The target was a putative oxidoreductase from Enterobacterales: MNDKIRVGLIGYGYASKTFHAPLIMGTPGLELAAVSSSDETKVKADWPAVSVVSEPRHLFNDPHIDLTRDPDAQRYPFPAGESRVGSR

The starting antibody Fv, numbered sequentially along each chain: VH: QVQLVESGGGVVRPGRSLRLSCAASGFTSSNYRDNWVRQAPGKGLEWVAYINSLVNKIQYRDSVKGRFTISRDDSKNTLYLQMNSLRTEDTAVYYCARRERRTDDETDREIITVVWGLGTTVTVSS VL: DIVMTQSPLSLSVTPGEPASISCRSSQSLLSSYGKNYLDWYLQKPGHSPQLLIYLASDRASGVPDRFSGSGSGTEYTLKISRVEAEDVGVYYCMQDYQLPFTFGQGTKLEIK

Folding the sequences together gives this model.
Amino acid sequence: MNDKIRVGLIGYGYASKTFHAPLIMGTPGLELAAVSSSDETKVKADWPAVSVVSEPRHLFNDPHIDLTRDPDAQRYPFPAGESRVGSR
Amino acid sequence: QVQLVESGGGVVRPGRSLRLSCAASGFTSSNYRDNWVRQAPGKGLEWVAYINSLVNKIQYRDSVKGRFTISRDDSKNTLYLQMNSLRTEDTAVYYCARRERRTDDETDREIITVVWGLGTTVTVSS
Amino acid sequence: DIVMTQSPLSLSVTPGEPASISCRSSQSLLSSYGKNYLDWYLQKPGHSPQLLIYLASDRASGVPDRFSGSGSGTEYTLKISRVEAEDVGVYYCMQDYQLPFTFGQGTKLEIK
């Protein structure tokens, strides 16, 4: 039995595709569960089992996502409980 | 082995504050959600708030937002509910509950456990 | 908010007979993860609730196999194949699909 942390990733641009998503999937104890993107097809091409949602708020409101990662937040190692949406 | 114990309930007038505590012992999982669930006399169950094992997710039911604050002290393995501006409709037994999720690596099958405390009674009356 | 509607709200059963409780949600609880996030809880008189069924159909540890859950989407059923005296209490369905989490009104089960 493993306690995997289910990660939601905000956005699927170049940084997410080339760095963040592979890093999450390659890190023991983490799994990529969902991505917010306007382009479901490009996410599913890389990660067929990952859920795709249209807006970041759906990740924050999903009780089955343990941690939400925003590549644009530039947060050095401190997990953000609030998103840039909450700051607005 | 595993146990949750609530404390801090009492009888108070409307507008006053109470702080509920929920002491956890015997748990080994690192992936869980801690919840407060309440039950008014003779009524059903009502979810109040949760905090996950990573402090980045805290959520409240609308009727308590701005009045109640959930928090956790990991050094004491204790969950808190700070209840301010109490109203008569907040009168209830308050339970803490820990929902744990484990995943079998080979099958991806989820195994859920939920442990409830015994409850602590809050009475708000004039 | 997802409204959870149980029926019946009260049930009187002869010991040894089956019982069935329905739960309907105002929207689907079937997630994009392929899971139906529906729990069943029993609250025995004078006790805190206990988990019976999670993910619509999986029995919690220590729950007798006379309890079974079924359903998908918006309609779910808890069945007790042979009711026993210790099964008396109030049964609640709960959706764990999205916030805020919501319970059904409860179904009180009594022995006649």
């Amino acid at each position: 039995m493993n306690d995997k942390i289910r990660v939601g990733l905000i956005g699927y641009g170049y940084a997410s595709k080339t760095f963040h998503a592979p890093l999450i999937m390659g890190t023991p104890g983490l799994e990529l569960a969902a991505v917010s993107s306007s382009d479901e097809t490009k996410v599913k091409a890389d990660w067929p089992a990952v859920s795709v949602v249209s807006e970041p708020r759906h990740l924050f409101n999903d009780p089955h996502i343990d941690l939400t990662r925003d590549p644009d937040a530039q947060r050095y190692p401190f997990p953000a409980g609030e998103s840039r949406v909450g700051s607005r | 082995q595993v146990q949750l114990v609530e404390s801090g309930g009492g009888v108070v007038r409307p507008g006053r504050s109470l702080r509920l505590s929920c002491a956890a012992s015997g748990f080994t999982s690192s992936n869980y959600r801690d919840n407060w669930v309440r039950q008014a006399p003779g009524k059903g169950l009502e979810w109040v708030a949760y905090i996950n094992s990573l402090v980045n997710k805290i959520q409240y039911r609308d009727s308590v937002k701005g009045r109640f604050t959930i928090s956790r002290d990991d050094s004491k393995n204790t969950l808190y509910l700070q209840m301010n501006s109490l109203r008569t409709e907040d009168t209830a037994v308050y339970y803490c509950a820990r929902r744990e999720r484990r995943t079998d690596d080979e099958t991806d099958r989820e195994i859920i456990t939920v442990v409830w405390g015994l409850g602590t009674t809050v009475t708000v009356s004039s | 908010d997802i409204v959870m509607t149980q029926s019946p709200l009260s049930l009187s059963v002869t010991p040894g007979e089956p019982a069935s409780i329905s739960c309907r949600s105002s929207q689907s609880l079937l997630s994009s993860y392929g899971k139906n996030y529906l729990d069943w809880y029993l609250q025995k008189p004078g006790h805190s609730p206990q988990l019976l069924i999670y993910l619509a159909s999986d029995r919690a540890s220590g729950v007798p196999d006379r309890f079974s859950g079924s359903g998908s989407g918006t309609e779910y059923t808890l069945k007790i194949s042979r009711v026993e005296a210790e099964d008396v209490g109030v049964y609640y369905c709960m959706q764990d699909y999205q916030l805020p989490f919501t319970f059904g009104q409860g179904t009180k089960l009594e022995i006649k």

Every structure and binding outcome here was computed, and none was measured.

The first design made the replacement heavy Asn56Thr in CDR-H2, where asparagine only grazed target Asp66 and Leu67. Predicted affinity stood level with that of the starting antibody, which remained the template, the best design so far. Threonine hydrogen-bonded to the Asp66 backbone and rested against Leu67, but these contacts, with mixed changes elsewhere, brought no net benefit.

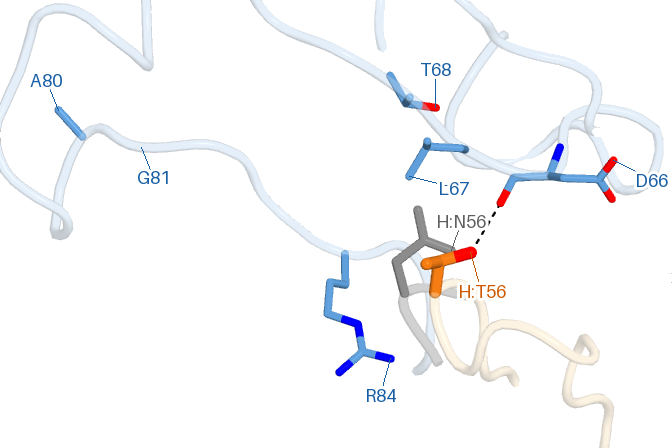
Heavy Asn56Thr near target Asp66 and Leu67, with the old side chain gray, the new one orange and target residues blue. Only one of the repeated predictions is pictured each time, with dashes for its possible hydrogen bonds; the text counts only contacts that most of the models share.

Heavy Arg101Tyr changed a CDR-H3 arginine that formed a salt bridge with target Asp66 and lay against target Arg6 despite their like charges. Next to the template, the variant was predicted to bind worse. No reliable pose emerged, so blaming the lost positive charge was only an inference.

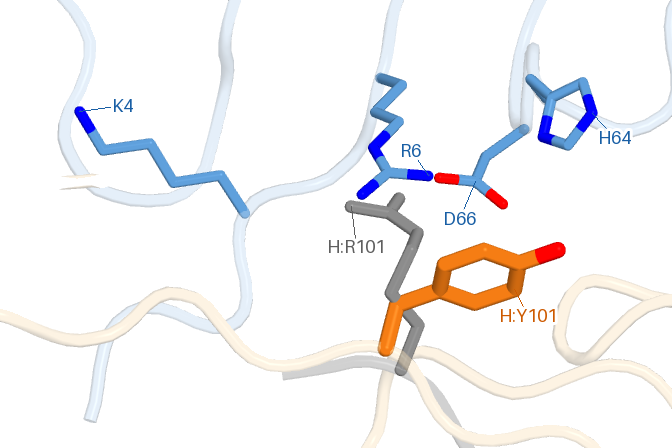
Heavy Arg101Tyr with target Lys4, Arg6, His64 and Asp66.

In CDR-H2, heavy Asn52Arg replaced a hydrogen-bond partner of the target Asp66 backbone. Following this replacement, the antibody was expected to bind as strongly as before. Arginine formed a salt bridge with Asp66, while heavy Ser30 and Asn31 lost hydrogen bonds to target Asp3 and Lys4, perhaps cancelling any gain.

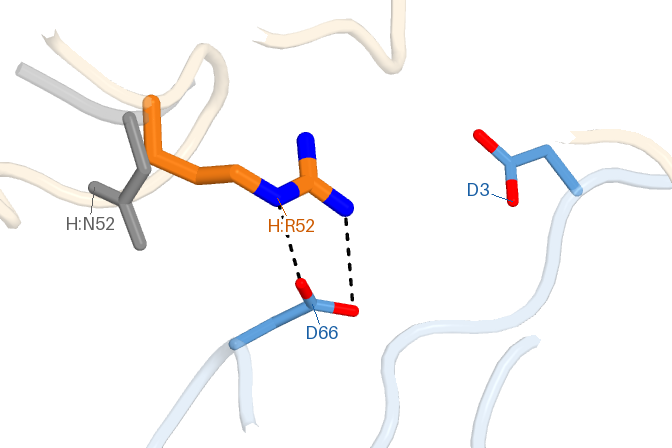
Heavy Asn52Arg with target Asp3 and Asp66.

Heavy Leu54Arg put a charge where leucine had rested on target Ile5. The replacement made no difference to modelled binding. Arginine also leaned on Ile5, suggesting that its long hydrocarbon stem could stand in for leucine.

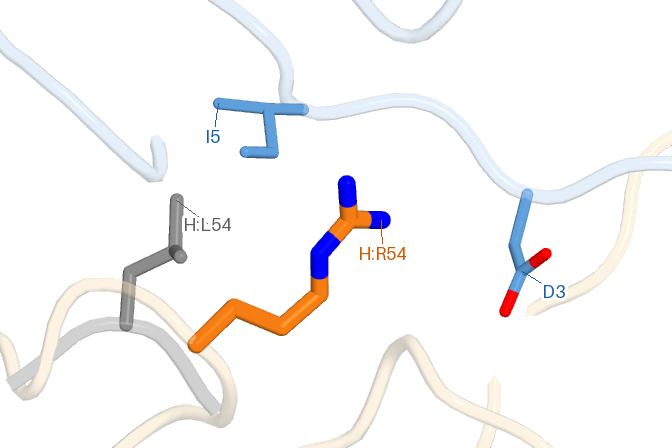
Heavy Leu54Arg near target Asp3 and Ile5, with the old binder laid onto the new pose.

Heavy Arg101Asp reversed the charge of the residue that met target Arg6 and Asp66. Predicted affinity fell below that of the template. The complex could not be placed with confidence, but since tyrosine had also fared poorly, arginine's favorable contacts seemed to outweigh any repulsion from Arg6.

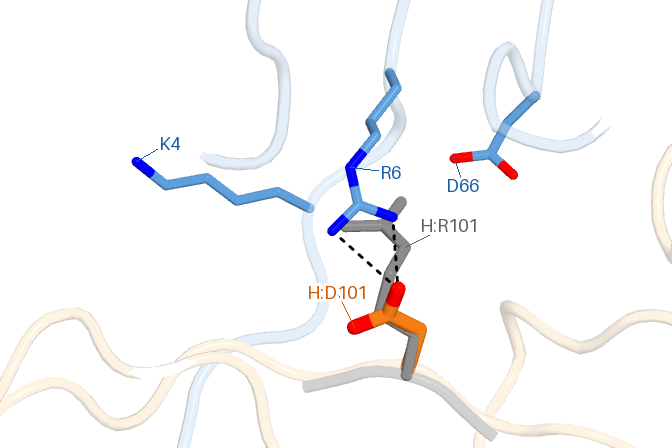
Heavy Arg101Asp with target Lys4, Arg6 and Asp66.

Heavy Thr103Ile altered a CDR-H3 residue joined to target Asn2 by a hydrogen bond between backbones. Compared with the template, this design was predicted to bind better, and it became the new template. The backbone bond persisted, and heavy Arg101 lost its salt bridge to target Asp66, so the contacts did not explain the improvement.

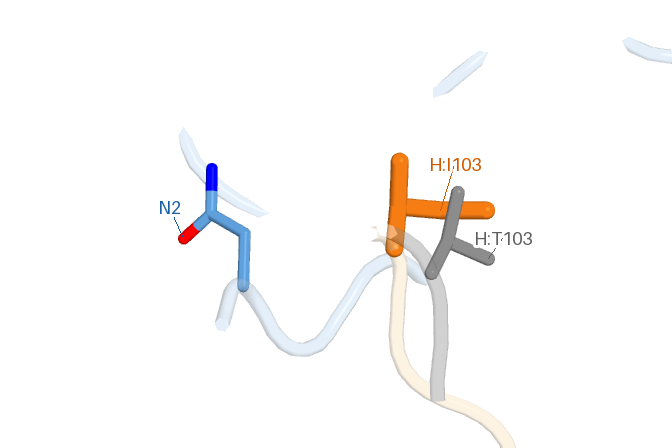
Heavy Thr103Ile with target Asn2.

In CDR-L3, light Leu99Phe enlarged a side chain that only brushed target Asn61. Following this replacement, the antibody was expected to bind more strongly, and Phe99 was carried forward. The ring settled against target Pro63, while heavy Arg33 gained a salt bridge to target Asp66 and heavy Ser30 lost its hydrogen bonding to target Asp3. Aromatic faces pair well with proline rings, which plausibly accounted for the gain.

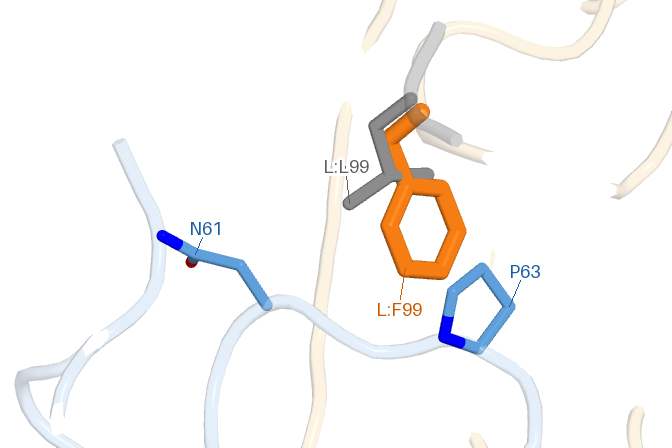
Light Leu99Phe with target Asn61 and Pro63.

Light Tyr37Ser shortened a CDR-L1 residue that lay against target His64. Next to the template, the variant was predicted to bind far worse. Serine scarcely reached the histidine, and although light Tyr33 now met His64, it apparently could not substitute for a ring at position 37.

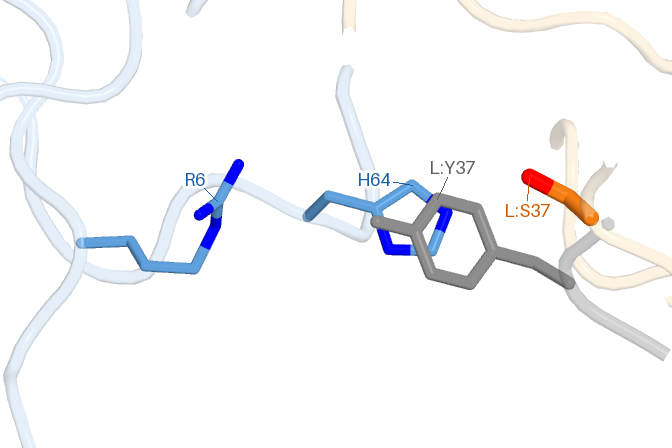
Light Tyr37Ser with target Arg6 and His64.

Heavy Gln59Tyr exchanged a CDR-H2 glutamine in marginal contact with target Asn61. The replacement left computed binding essentially unchanged. Tyrosine hydrogen-bonded to Asn61 and the target Phe60 backbone, but such bonds may only have repaid the cost of displacing water.

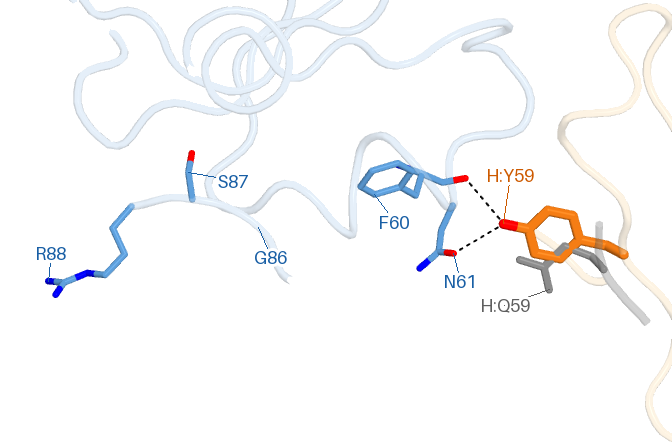
Heavy Gln59Tyr near target Phe60 and Asn61.

Light Gln98Met changed a CDR-L3 residue that skimmed target Pro63. Predicted affinity stayed level with that of the template. Methionine made equally faint contact, so extra hydrophobicity probably had little surface to act on.

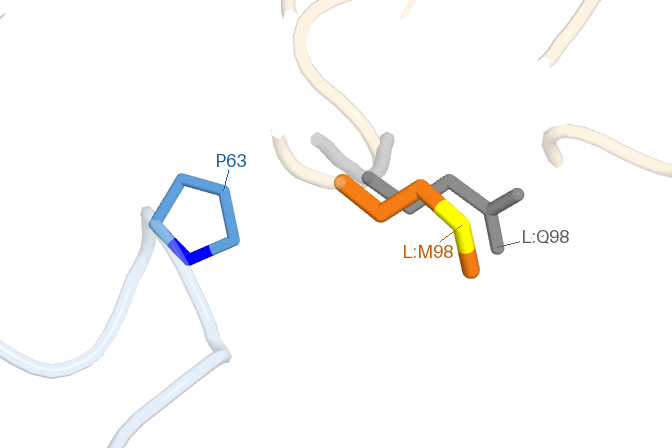
Light Gln98Met with target Pro63.

Heavy Asp104Ser removed a negative charge from CDR-H3, where aspartate hardly reached target Met1. The variant and the template were predicted to bind about equally well. Serine stayed just as peripheral, suggesting that this charge mattered little.

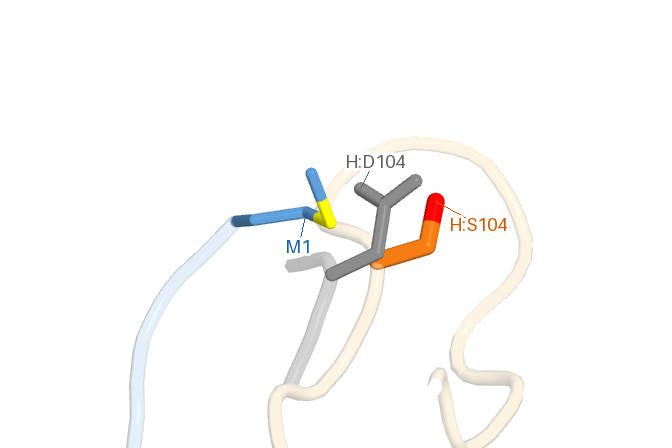
Heavy Asp104Ser with target Met1.

Heavy Val55Ser introduced a hydroxyl where valine had grazed target Ser83. Afterwards, the antibody was expected to bind as strongly as before. Serine found no lasting partner, although heavy Ser30 regained its hydrogen bonding to target Asp3. The valine contact appeared dispensable.

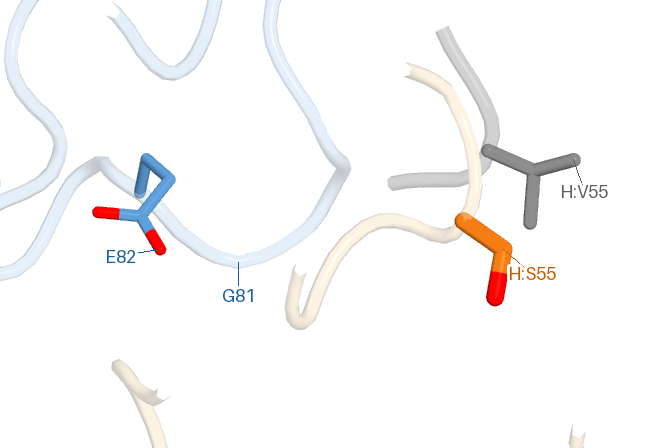
Heavy Val55Ser with target Gly81 and Glu82.

Light Phe101Leu exchanged a CDR-L3 ring resting on target Pro63 for a branched side chain. This made no appreciable difference to modelled binding. Leucine still covered Pro63, light Phe99 gained backbone hydrogen bonds with target Asn61, and heavy Ile111 lost contact with target Met1. Nonpolar bulk seemed sufficient at light position 101.

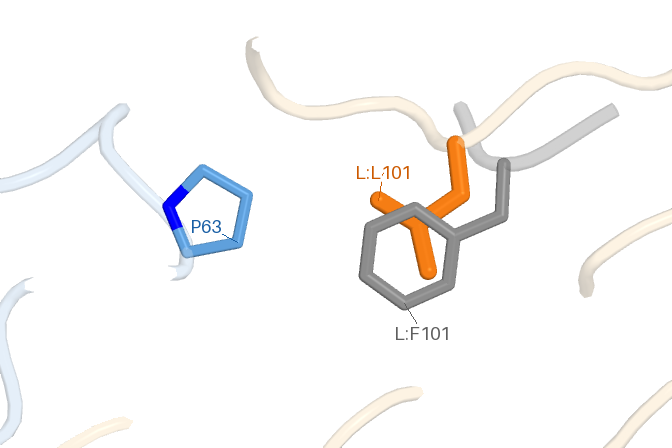
Light Phe101Leu with target Pro63.

Heavy Arg101Gln neutralized an arginine that, in the current template, formed a salt bridge with target Glu31, hydrogen-bonded to the target Lys4 backbone and lay along target Arg6. Predicted affinity stood far below that of the template. Glutamine merely brushed target Asp3, while heavy Ile103 lost its bond to target Asn2 and heavy Ile111 left target Met1. Taken with tyrosine and aspartate, this suggested that arginine's reach and positive charge anchored CDR-H3.

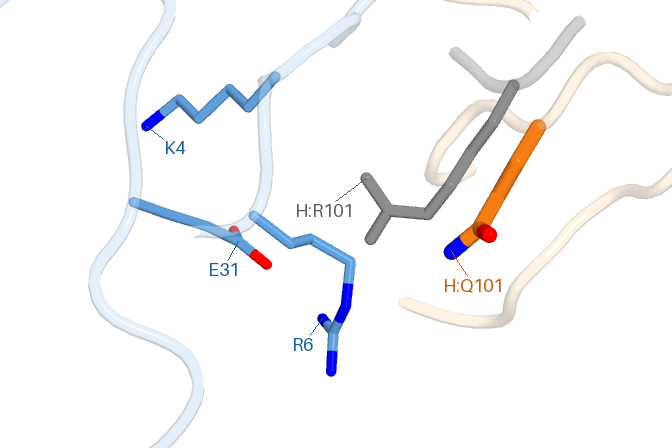
Heavy Arg101Gln with target Lys4, Arg6 and Glu31.

Heavy Ile58Leu moved the branch point of a CDR-H2 side chain with no consistent target contact. Beside the template, the variant was predicted to bind equally well. Leucine was likewise unengaged, and new contacts from the heavy Ser30 backbone to target Asp3 and from heavy Asn31 to target Ile5 apparently added little.

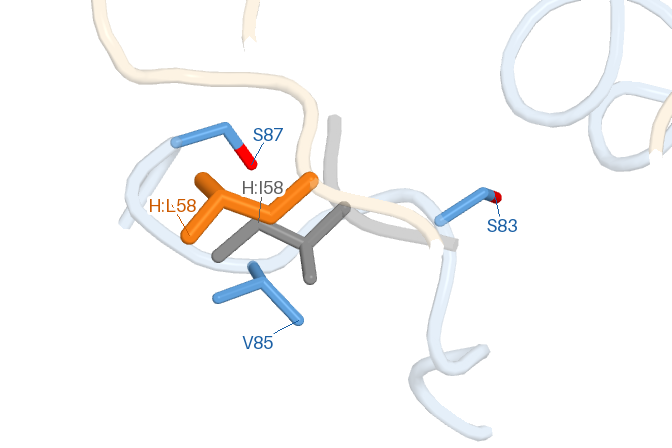
Heavy Ile58Leu with target Ser83, Val85 and Ser87.

In CDR-L1, light Ser32Ile replaced a serine that hydrogen-bonded to Ser51, on a target strand. Following this replacement, the antibody was expected to bind more strongly, and the design became the template. Isoleucine bonded to Ser51 through its backbone and pressed its side chain against it, while heavy Ser30 regained its backbone bond to target Asp3. That bond had returned before without benefit, making the added packing the likelier cause.

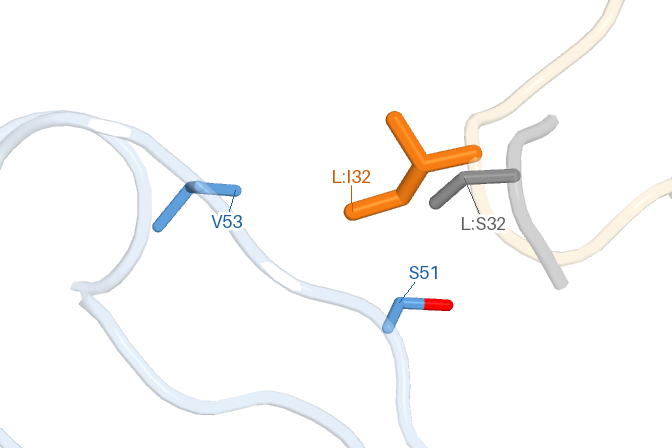
Light Ser32Ile with target Ser51 and Val53.

The best design overall combined heavy Thr103Ile, light Leu99Phe and light Ser32Ile. It was predicted to bind far better than the start, with moderate confidence in the modelled interface.

Its sequence: VH: QVQLVESGGGVVRPGRSLRLSCAASGFTSSNYRDNWVRQAPGKGLEWVAYINSLVNKIQYRDSVKGRFTISRDDSKNTLYLQMNSLRTEDTAVYYCARRERRIDDETDREIITVVWGLGTTVTVSS VL: DIVMTQSPLSLSVTPGEPASISCRSSQSLLSIYGKNYLDWYLQKPGHSPQLLIYLASDRASGVPDRFSGSGSGTEYTLKISRVEAEDVGVYYCMQDYQFPFTFGQGTKLEIK

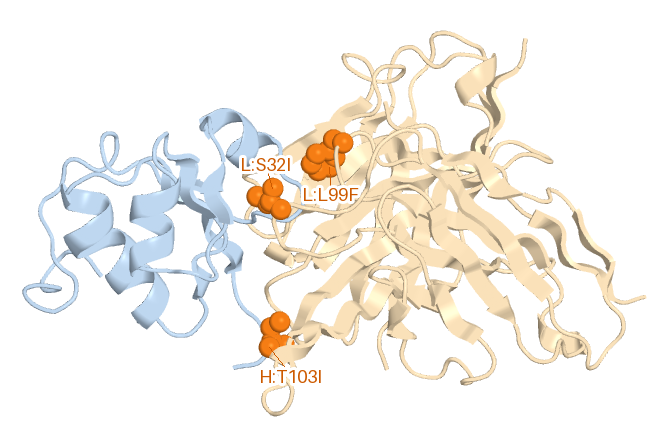
The whole final complex, with the target pale blue, the binder pale orange and side chains that differ from the start as orange spheres.

On the light chain, the predictions favored close packing around the target loop bearing Pro63 and His64: tyrosine at light 37, phenylalanine over leucine at light 99, and either of those nonpolar residues at light 101. They also preferred isoleucine to serine at light 32, against target Ser51. On the heavy chain, they favored arginine at 101, within reach of target Glu31 or Asp66, and isoleucine at 103, whose backbone paired with target Asn2. Light Tyr33 against target Asp62, heavy Lys57 against the nearby target backbone and CDR-H1 around target Asp3 completed the main contacts, though none was varied.

The replacements to avoid, by these predictions, were shrinking light Tyr37 to serine and exchanging heavy Arg101 for a neutral or acidic residue. Extra hydrogen bonds or salt bridges from CDR-H2 offered no computed advantage, whereas larger hydrophobic side chains on the light chain did when they actually reached the target surface.